Q: The target is an MSCRAMM family protein from Bacilli: MVELTKENRLTPGGVVLTKIDDQSGEVLQGAVFELQDANGTVLQSGLTTGADGKLAIDGLAPGVYQLVETQAPTGYELDATPIEFEIERSQTAVVELTKENRLTPGGVVLTKIDDQSGEVLQGA

The starting antibody Fv, numbered sequentially along each chain, is: VH: EVQLQQSGAELVRPGALVKLSCKASGFTLTDKAIHWVKQRPEQGLEWIGRIIPLIGKTIYDPKFQGKASITADTSSNTAYLQLSSLTSEDTAVYYCARLYGRGAEKKFDYWGQGTSVTVSS VL: DIQMTQSPASLSVSVGETVTITCRASENIYNYLAWYQQKQGKSPQLLVYAASNLADGVPSRFSGSGSGTQYSLKINSLQSEDFGNYYCQHNYYGYPYTFGGGTKLEIK

In silico complex, binder last:
């Protein structure tokens, strides 16, 4: 009976995203995502990877969704390419996704600079 | 303590296939990328490719595309290098190494002891 | 591909001397450079990473320097256990990670 309550519980749907460094394979805390429907409508925001590099979403109705990174982990290049996934009606396992990010050469965080020539605005 | 234990020496004929193993201890294989390096006598070190075991994703030097196949078995904490269609040019010592660190601080901090492969007719 | 040109190919020196090995990258590698030592019959071992950071347990007589495309490994007051082969390697973005051709350090 004990094992049935943890692993055999059916939920409407869930997804786990793991964020990693694209070269080291190490997990990355602090990536921020939006959950969107297939049309790009934002359903949830501020979804952030924890110390284990993961974020999880539970209770999703069947359908097609996407995750979009809105903030990279500190020092990493943002990659806002949507990650599409589907929650099936008969889903029995969490959808598992992985997103890789590239460390900015030199490991610097992009900073706001003067709005004269050469201005770079940080999108946060 | 971190160790990478490689499989024993291989003596094989041309055209054969060999699969070399690299068993990790002291760390979980899915926490790091594993790289493979070839060393022919007197030709130095050649990078073959790498795997990120967590996701199974591989990248190879183009020179080894079609020659080498890198895999990982997370349940046994072991990475593998398969070499196909062996020729005398594949005679070498093959190392696995763990990539540690991020950005410029990336480094191969631990290496296996190497596996000697001898291809002779 | 980024090519690593290492020199000299070999060097014969006496204990107590100072040795400098150089490594040139075909393009800027932004200090994404490591140095490895390989003694006869052994696997490579890390000496330096990020161009100038000494790996744990490496004697302070070893030092790395350089930037851009030009890098060096220096060994002060050479000891008998320092003979062997030395390799530089870049790990900058883009694969493959390439090694220099190596330097054989022989005790005279």

A: All structures and binding outcomes here are computed, with no experimental measurement behind them.

Q: How would you classify the variant with H:leucine 54 to glutamine, H:arginine 102 to histidine, H:glycine 103 to asparagine and L:tyrosine 95 to leucine?

A: Predicted to be affinity-reducing. These mutations span CDR-H2, H3 and L3, but neither design settles into a reliable pose, so contacts can't explain the drop. The starting design remains the template.

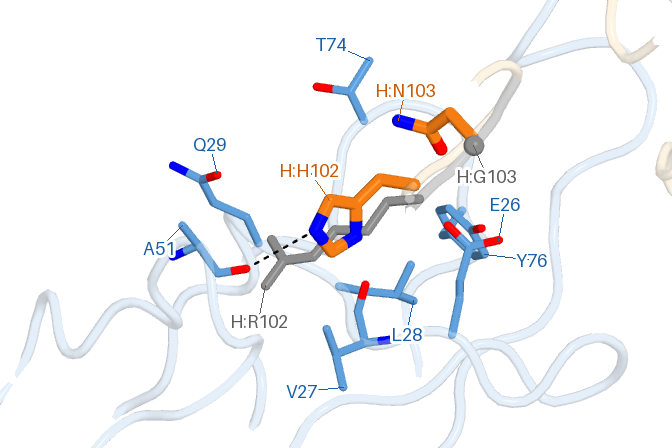
H:arginine 102 to histidine and H:glycine 103 to asparagine near target Glu26, Leu28 and Tyr76, with the old binder laid onto the new pose (old side chains gray, new orange, target blue). Throughout, dashed lines are the polar contacts of just the one model drawn; the text follows the consensus of the predictions, so the two can differ.

Q: How's binding affected by L:tyrosine 30 to tryptophan and L:tyrosine 32 to arginine?

A: Positively, in the prediction, and this becomes the template. A credible pose appears, with CDR-L1's L:Trp30 lying against target Gly106 and Gly107, and L:Arg32 grazing target Leu103 and Thr104. Glycines leave the backbone exposed, which may suit a broad indole ring, though neither mutation is tested alone.

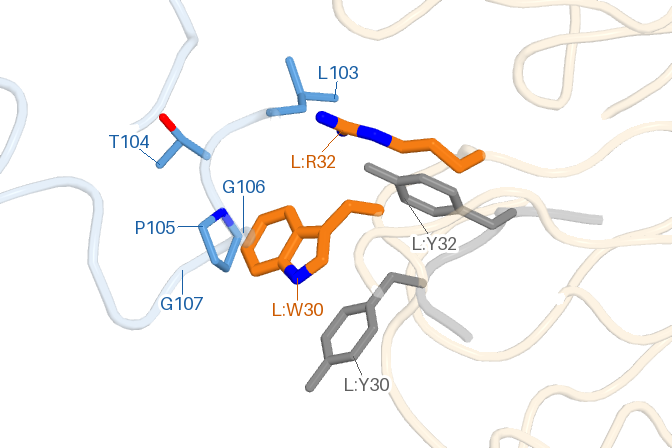
L:tyrosine 30 to tryptophan and L:tyrosine 32 to arginine beside the target's Leu103 to Gly107 stretch.

Q: Would H:alanine 33 to leucine hurt how this binder sticks to the target?

A: Yes, it's predicted to hurt badly. H:Ala33 in CDR-H1 rests on target Ser24, and their backbones share a hydrogen bond. With leucine, the pose becomes uncertain. The larger side chain may be hard to accommodate in this particular template, which stays unchanged.

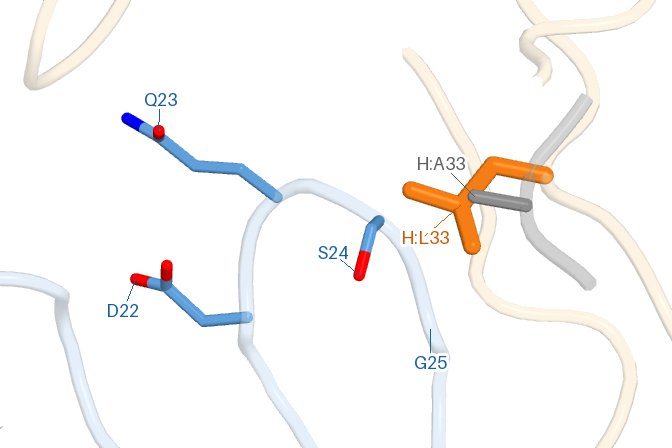
H:alanine 33 to leucine by target Gln23, Ser24 and Gly25.

Q: Were the binder to carry H:leucine 99 to valine, H:tyrosine 100 to arginine, L:tyrosine 93 to serine and L:tyrosine 95 to histidine, how would it fare?

A: Likely worse than the template, which is kept. In CDR-H3, H:Leu99 sits against target Gln23 and Ser24, and H:Tyr100 against Glu26. In CDR-L3, L:Tyr93 hydrogen-bonds to target Arg102 and leans on Pro105, while L:Tyr95 bonds to the Asp22 backbone. The variant has no dependable pose. Shorter light-chain side chains may fall short of those partners, but the blame can't be divided.

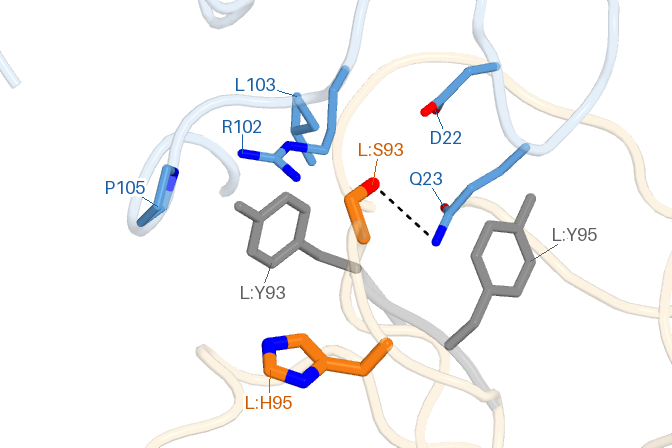
L:tyrosine 93 to serine and L:tyrosine 95 to histidine near target Asp22, Arg102 and Pro105.

Q: How would you classify H:lysine 32 to aspartate, H:isoleucine 52 to asparagine, L:tryptophan 30 to tyrosine and L:arginine 32 to tyrosine together?

A: Strongly affinity-reducing, as computed, so the template stands. H:Lys32 forms a salt bridge with target Glu26, which aspartate would be expected to repel. H:Ile52 in CDR-H2 covers target Ile20 and Asp22, and asparagine offers less hydrophobic surface. The light-chain mutations also undo the pair that first gave a clear pose, and that clarity is lost.

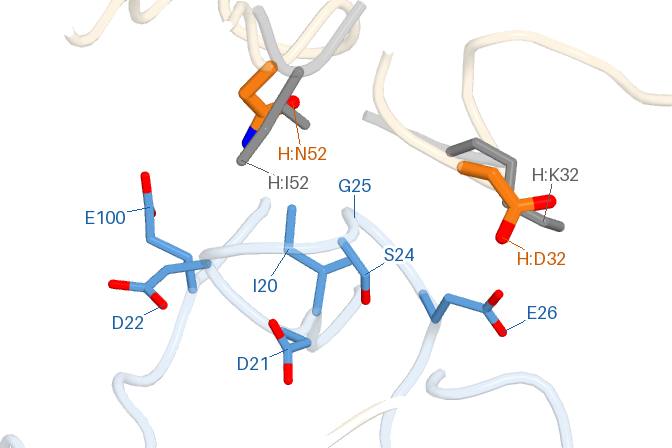
H:lysine 32 to aspartate and H:isoleucine 52 to asparagine, laid onto the template's pose near target Ile20, Asp22 and Glu26.

Q: How's binding affected by H:glycine 101 to histidine?

A: Very negatively, by prediction. The backbone of H:Gly101 in CDR-H3 hydrogen-bonds to target Ser24 and Glu26, and the variant finds no convincing placement. Such a close approach probably leaves no room for a ring, or needs glycine's flexibility. Glycine stays.

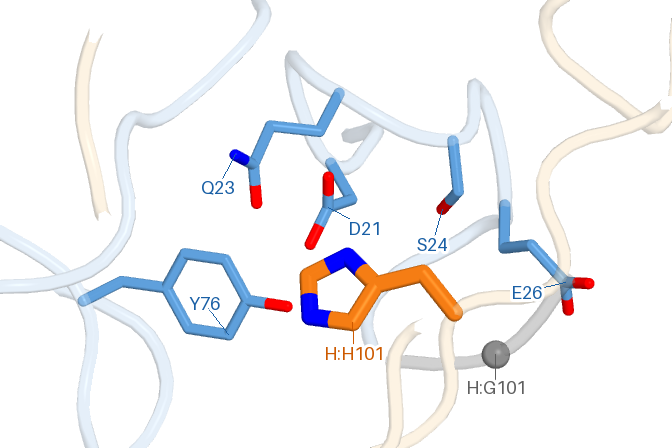
H:glycine 101 to histidine, laid onto the template's pose by target Ser24 and Glu26.

Q: Would H:arginine 102 to lysine hurt binding?

A: No, likely no real effect. Arginine contacts target Glu26 and Leu28, with a salt bridge to the former and a hydrogen bond to the Val27 backbone. Lysine keeps the Val27 bond and the Leu28 contact, suggesting that this salt bridge is dispensable. The template retains arginine.

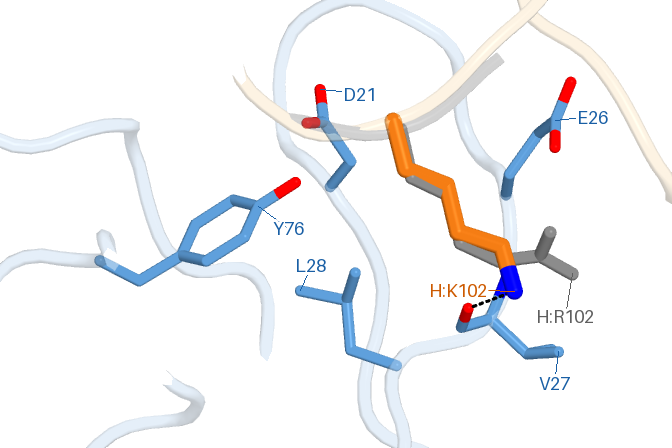
H:arginine 102 to lysine beside target Glu26, Val27 and Leu28.

Q: Were the binder to carry H:alanine 33 to leucine and H:glycine 103 to tyrosine, how would it fare?

A: Likely far worse than the template, so neither is adopted. H:Ala33 holds target Ser24, and the H:Gly103 backbone hydrogen-bonds to target Tyr76. The variant has no trustworthy pose. Since the leucine alone already causes a large predicted loss, this says little about the tyrosine.

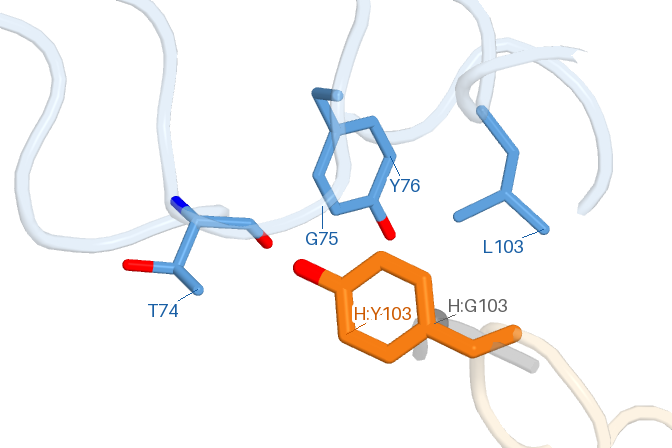
H:glycine 103 to tyrosine, laid onto the template's pose near target Thr74 and Tyr76.

Q: How would you classify H:tyrosine 100 to threonine, H:arginine 102 to lysine, H:glycine 103 to tyrosine and H:glutamate 105 to valine?

A: Predicted to be affinity-enhancing, and all four CDR-H3 mutations enter the template. H:Tyr103 preserves the backbone bond to target Tyr76 and adds side-chain contact with Tyr76 and Leu110, plausible partners for an aromatic ring. H:Lys102 holds target Glu26, Val27 and Leu28 without the salt bridge. H:Thr100 only brushes Glu26, where tyrosine rested, and Ser24. Position H:105 has no lasting contact either way.

Elsewhere, H:Arg50 gains a salt bridge and L:Tyr95 a hydrogen bond to target Asp22, and L:Tyr97 meets Gln23, while H:Lys106 stops pressing on Asp21. No single mutation can take the credit.

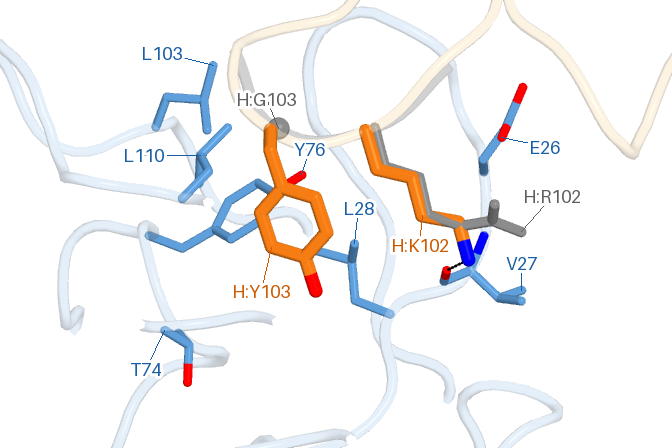
H:arginine 102 to lysine and H:glycine 103 to tyrosine near target Leu28, Tyr76 and Leu110, with the old binder laid onto the new pose.

Q: How's binding affected by H:aspartate 31 to serine, H:lysine 32 to arginine, H:alanine 33 to leucine and L:glycine 94 to asparagine?

A: Positively, in the model, making this the template. H:Leu33 now spreads across target Gln23, Ser24 and Gly25 while keeping the backbone bond to Ser24. H:Arg32 maintains the Glu26 salt bridge, and H:Ser31 removes a negative charge near that glutamate. L:Asn94, like the glycine, only skims target Arg102.

H:Ile52 also reaches target Glu100 and L:Tyr92 reaches Pro105, though H:Lys57 nears the like-charged Lys99. Leucine's fit at H:33 seems to depend on its surroundings, perhaps the altered CDR-H3 or its new neighbors.

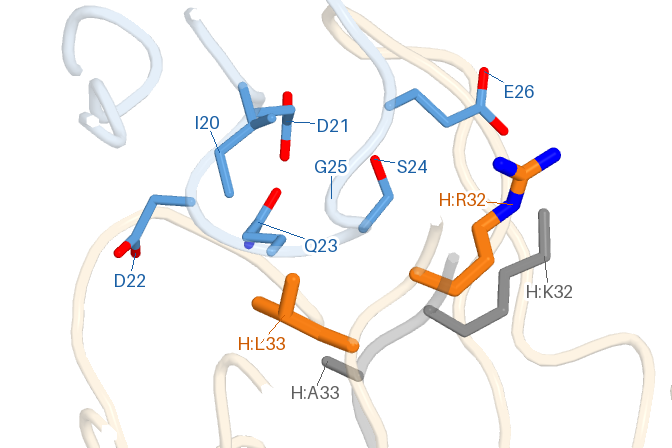
H:lysine 32 to arginine and H:alanine 33 to leucine along target Gln23 to Glu26.

Q: Would H:arginine 50 to tyrosine, H:isoleucine 52 to asparagine, H:lysine 102 to glutamate and L:tryptophan 30 to histidine hurt binding?

A: Yes, they're predicted to hurt severely, and the template is kept. No reliable pose remains. Tyrosine can't reproduce H:Arg50's salt bridge with target Asp22, and glutamate would put a negative charge beside Glu26. Asparagine and histidine offer less nonpolar cover for target Ile20 and the Gly106–Gly107 pair, respectively. Any of these could contribute.

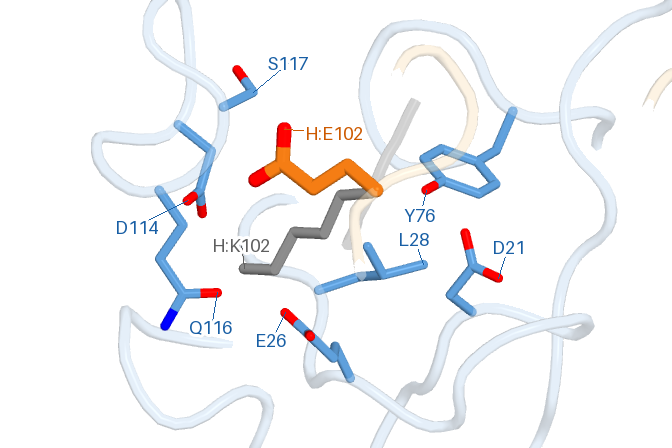
H:lysine 102 to glutamate, laid onto the template's pose near target Asp21, Glu26 and Leu28.

Q: Were the binder to carry H:leucine 54 to isoleucine, how would it fare?

A: Likely better than the template, which it replaces. In CDR-H2, leucine hardly reaches Thr98 on a target strand, whereas isoleucine sits firmly against it. Branching nearer the backbone may give a closer fit. L:Tyr92 also gains a backbone hydrogen bond to target Gln23, hinting at a wider adjustment.

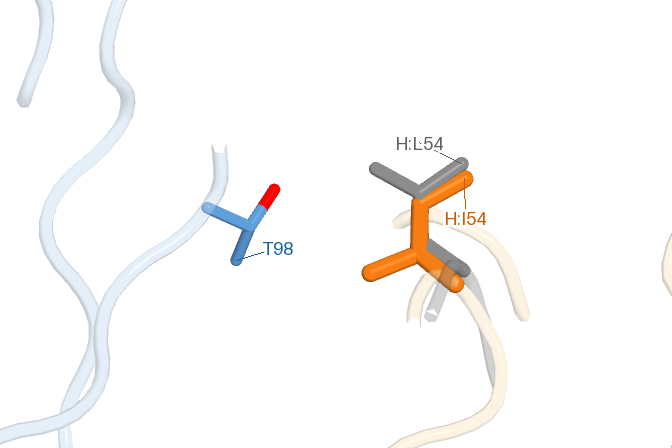
H:leucine 54 to isoleucine beside target Thr98.

Q: How would you classify H:lysine 102 to arginine, H:tyrosine 103 to glycine, H:lysine 106 to isoleucine and L:arginine 32 to tyrosine?

A: Predicted to be sharply affinity-reducing, with no clear pose, so none is kept. Glycine removes the ring lying on target Tyr76 and Leu110. In this template H:Lys106 forms a salt bridge with target Asp21 and a hydrogen bond with Gln23, which isoleucine's side chain cannot make. L:Arg32's bond to the target Gly106 backbone is also given up. The swap at H:102, earlier about neutral in reverse, is the least likely cause.

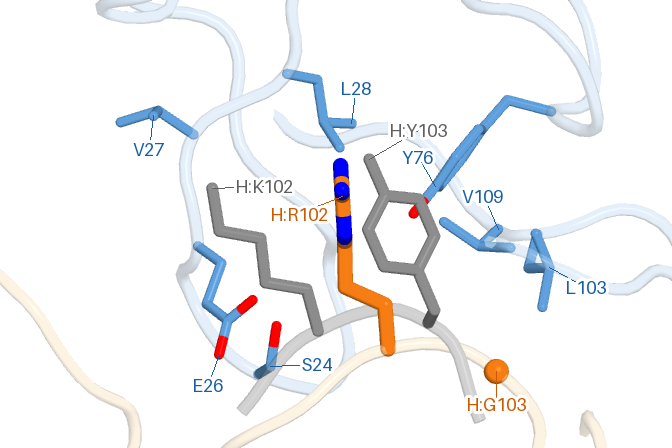
H:lysine 102 to arginine and H:tyrosine 103 to glycine near target Glu26, Leu28 and Tyr76.

Q: How's binding affected by H:leucine 33 to valine, H:histidine 35 to glycine, H:isoleucine 55 to valine and L:arginine 32 to glycine?

A: Very negatively, as modelled, and the template is unchanged. Every side chain shrinks, and the pose becomes doubtful. The glycines remove hydrogen bonds from H:His35 and L:Arg32 to the backbones of target Gln23 and Gly106. Valine may cover Gln23 to Gly25 less fully than H:Leu33. H:Ile55 only grazes target Thr98 and Glu100, so it probably matters less.

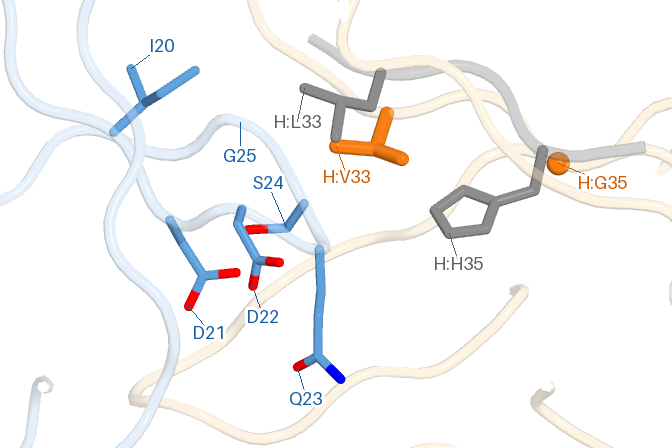
H:leucine 33 to valine and H:histidine 35 to glycine, laid onto the template's pose by target Gln23, Ser24 and Gly25.

Q: Which design is best overall?

A: The template that gained H:Ile54, predicted to bind far better than the start, though its interface is only moderately certain: VH: EVQLQQSGAELVRPGALVKLSCKASGFTLTSRLIHWVKQRPEQGLEWIGRIIPIIGKTIYDPKFQGKASITADTSSNTAYLQLSSLTSEDTAVYYCARLTGKYAVKKFDYWGQGTSVTVSS VL: DIQMTQSPASLSVSVGETVTITCRASENIWNRLAWYQQKQGKSPQLLVYAASNLADGVPSRFSGSGSGTQYSLKINSLQSEDFGNYYCQHNYYNYPYTFGGGTKLEIK

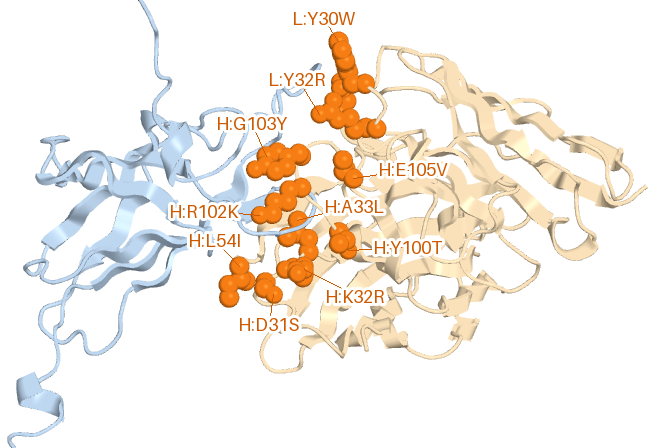
The final complex, with the target pale blue, the binder pale orange and side chains that differ from the start as orange spheres.

Q: What does this target want from a binder?

A: The predictions favor a close grip on the target's Asp21 to Leu28 stretch. Positive side chains face its acids: H:Lys106 at Asp21, H:Arg50 at Asp22, and H:Arg32 and H:Lys102 near Glu26. H:Gly101 lets the backbone approach, while H:His35, L:Tyr95 and L:Tyr97 supply hydrogen bonds to Asp22 or Gln23. H:Leu99 and, in suitable surroundings, H:Leu33 add nonpolar contact.

Around that center, they favor isoleucines at H:52 and H:54 against target Ile20 and Thr98, and an aromatic H:103 against Tyr76 and Leu110. The target's Arg102 to Gly107 loop suits rings at L:30, L:92 and L:93, plus a hydrogen-bonding L:Arg32.

They disfavor histidine's bulk at H:101 and, on the weaker evidence of combined mutations, acids near target Glu26 or trimming the side chains that form these contacts.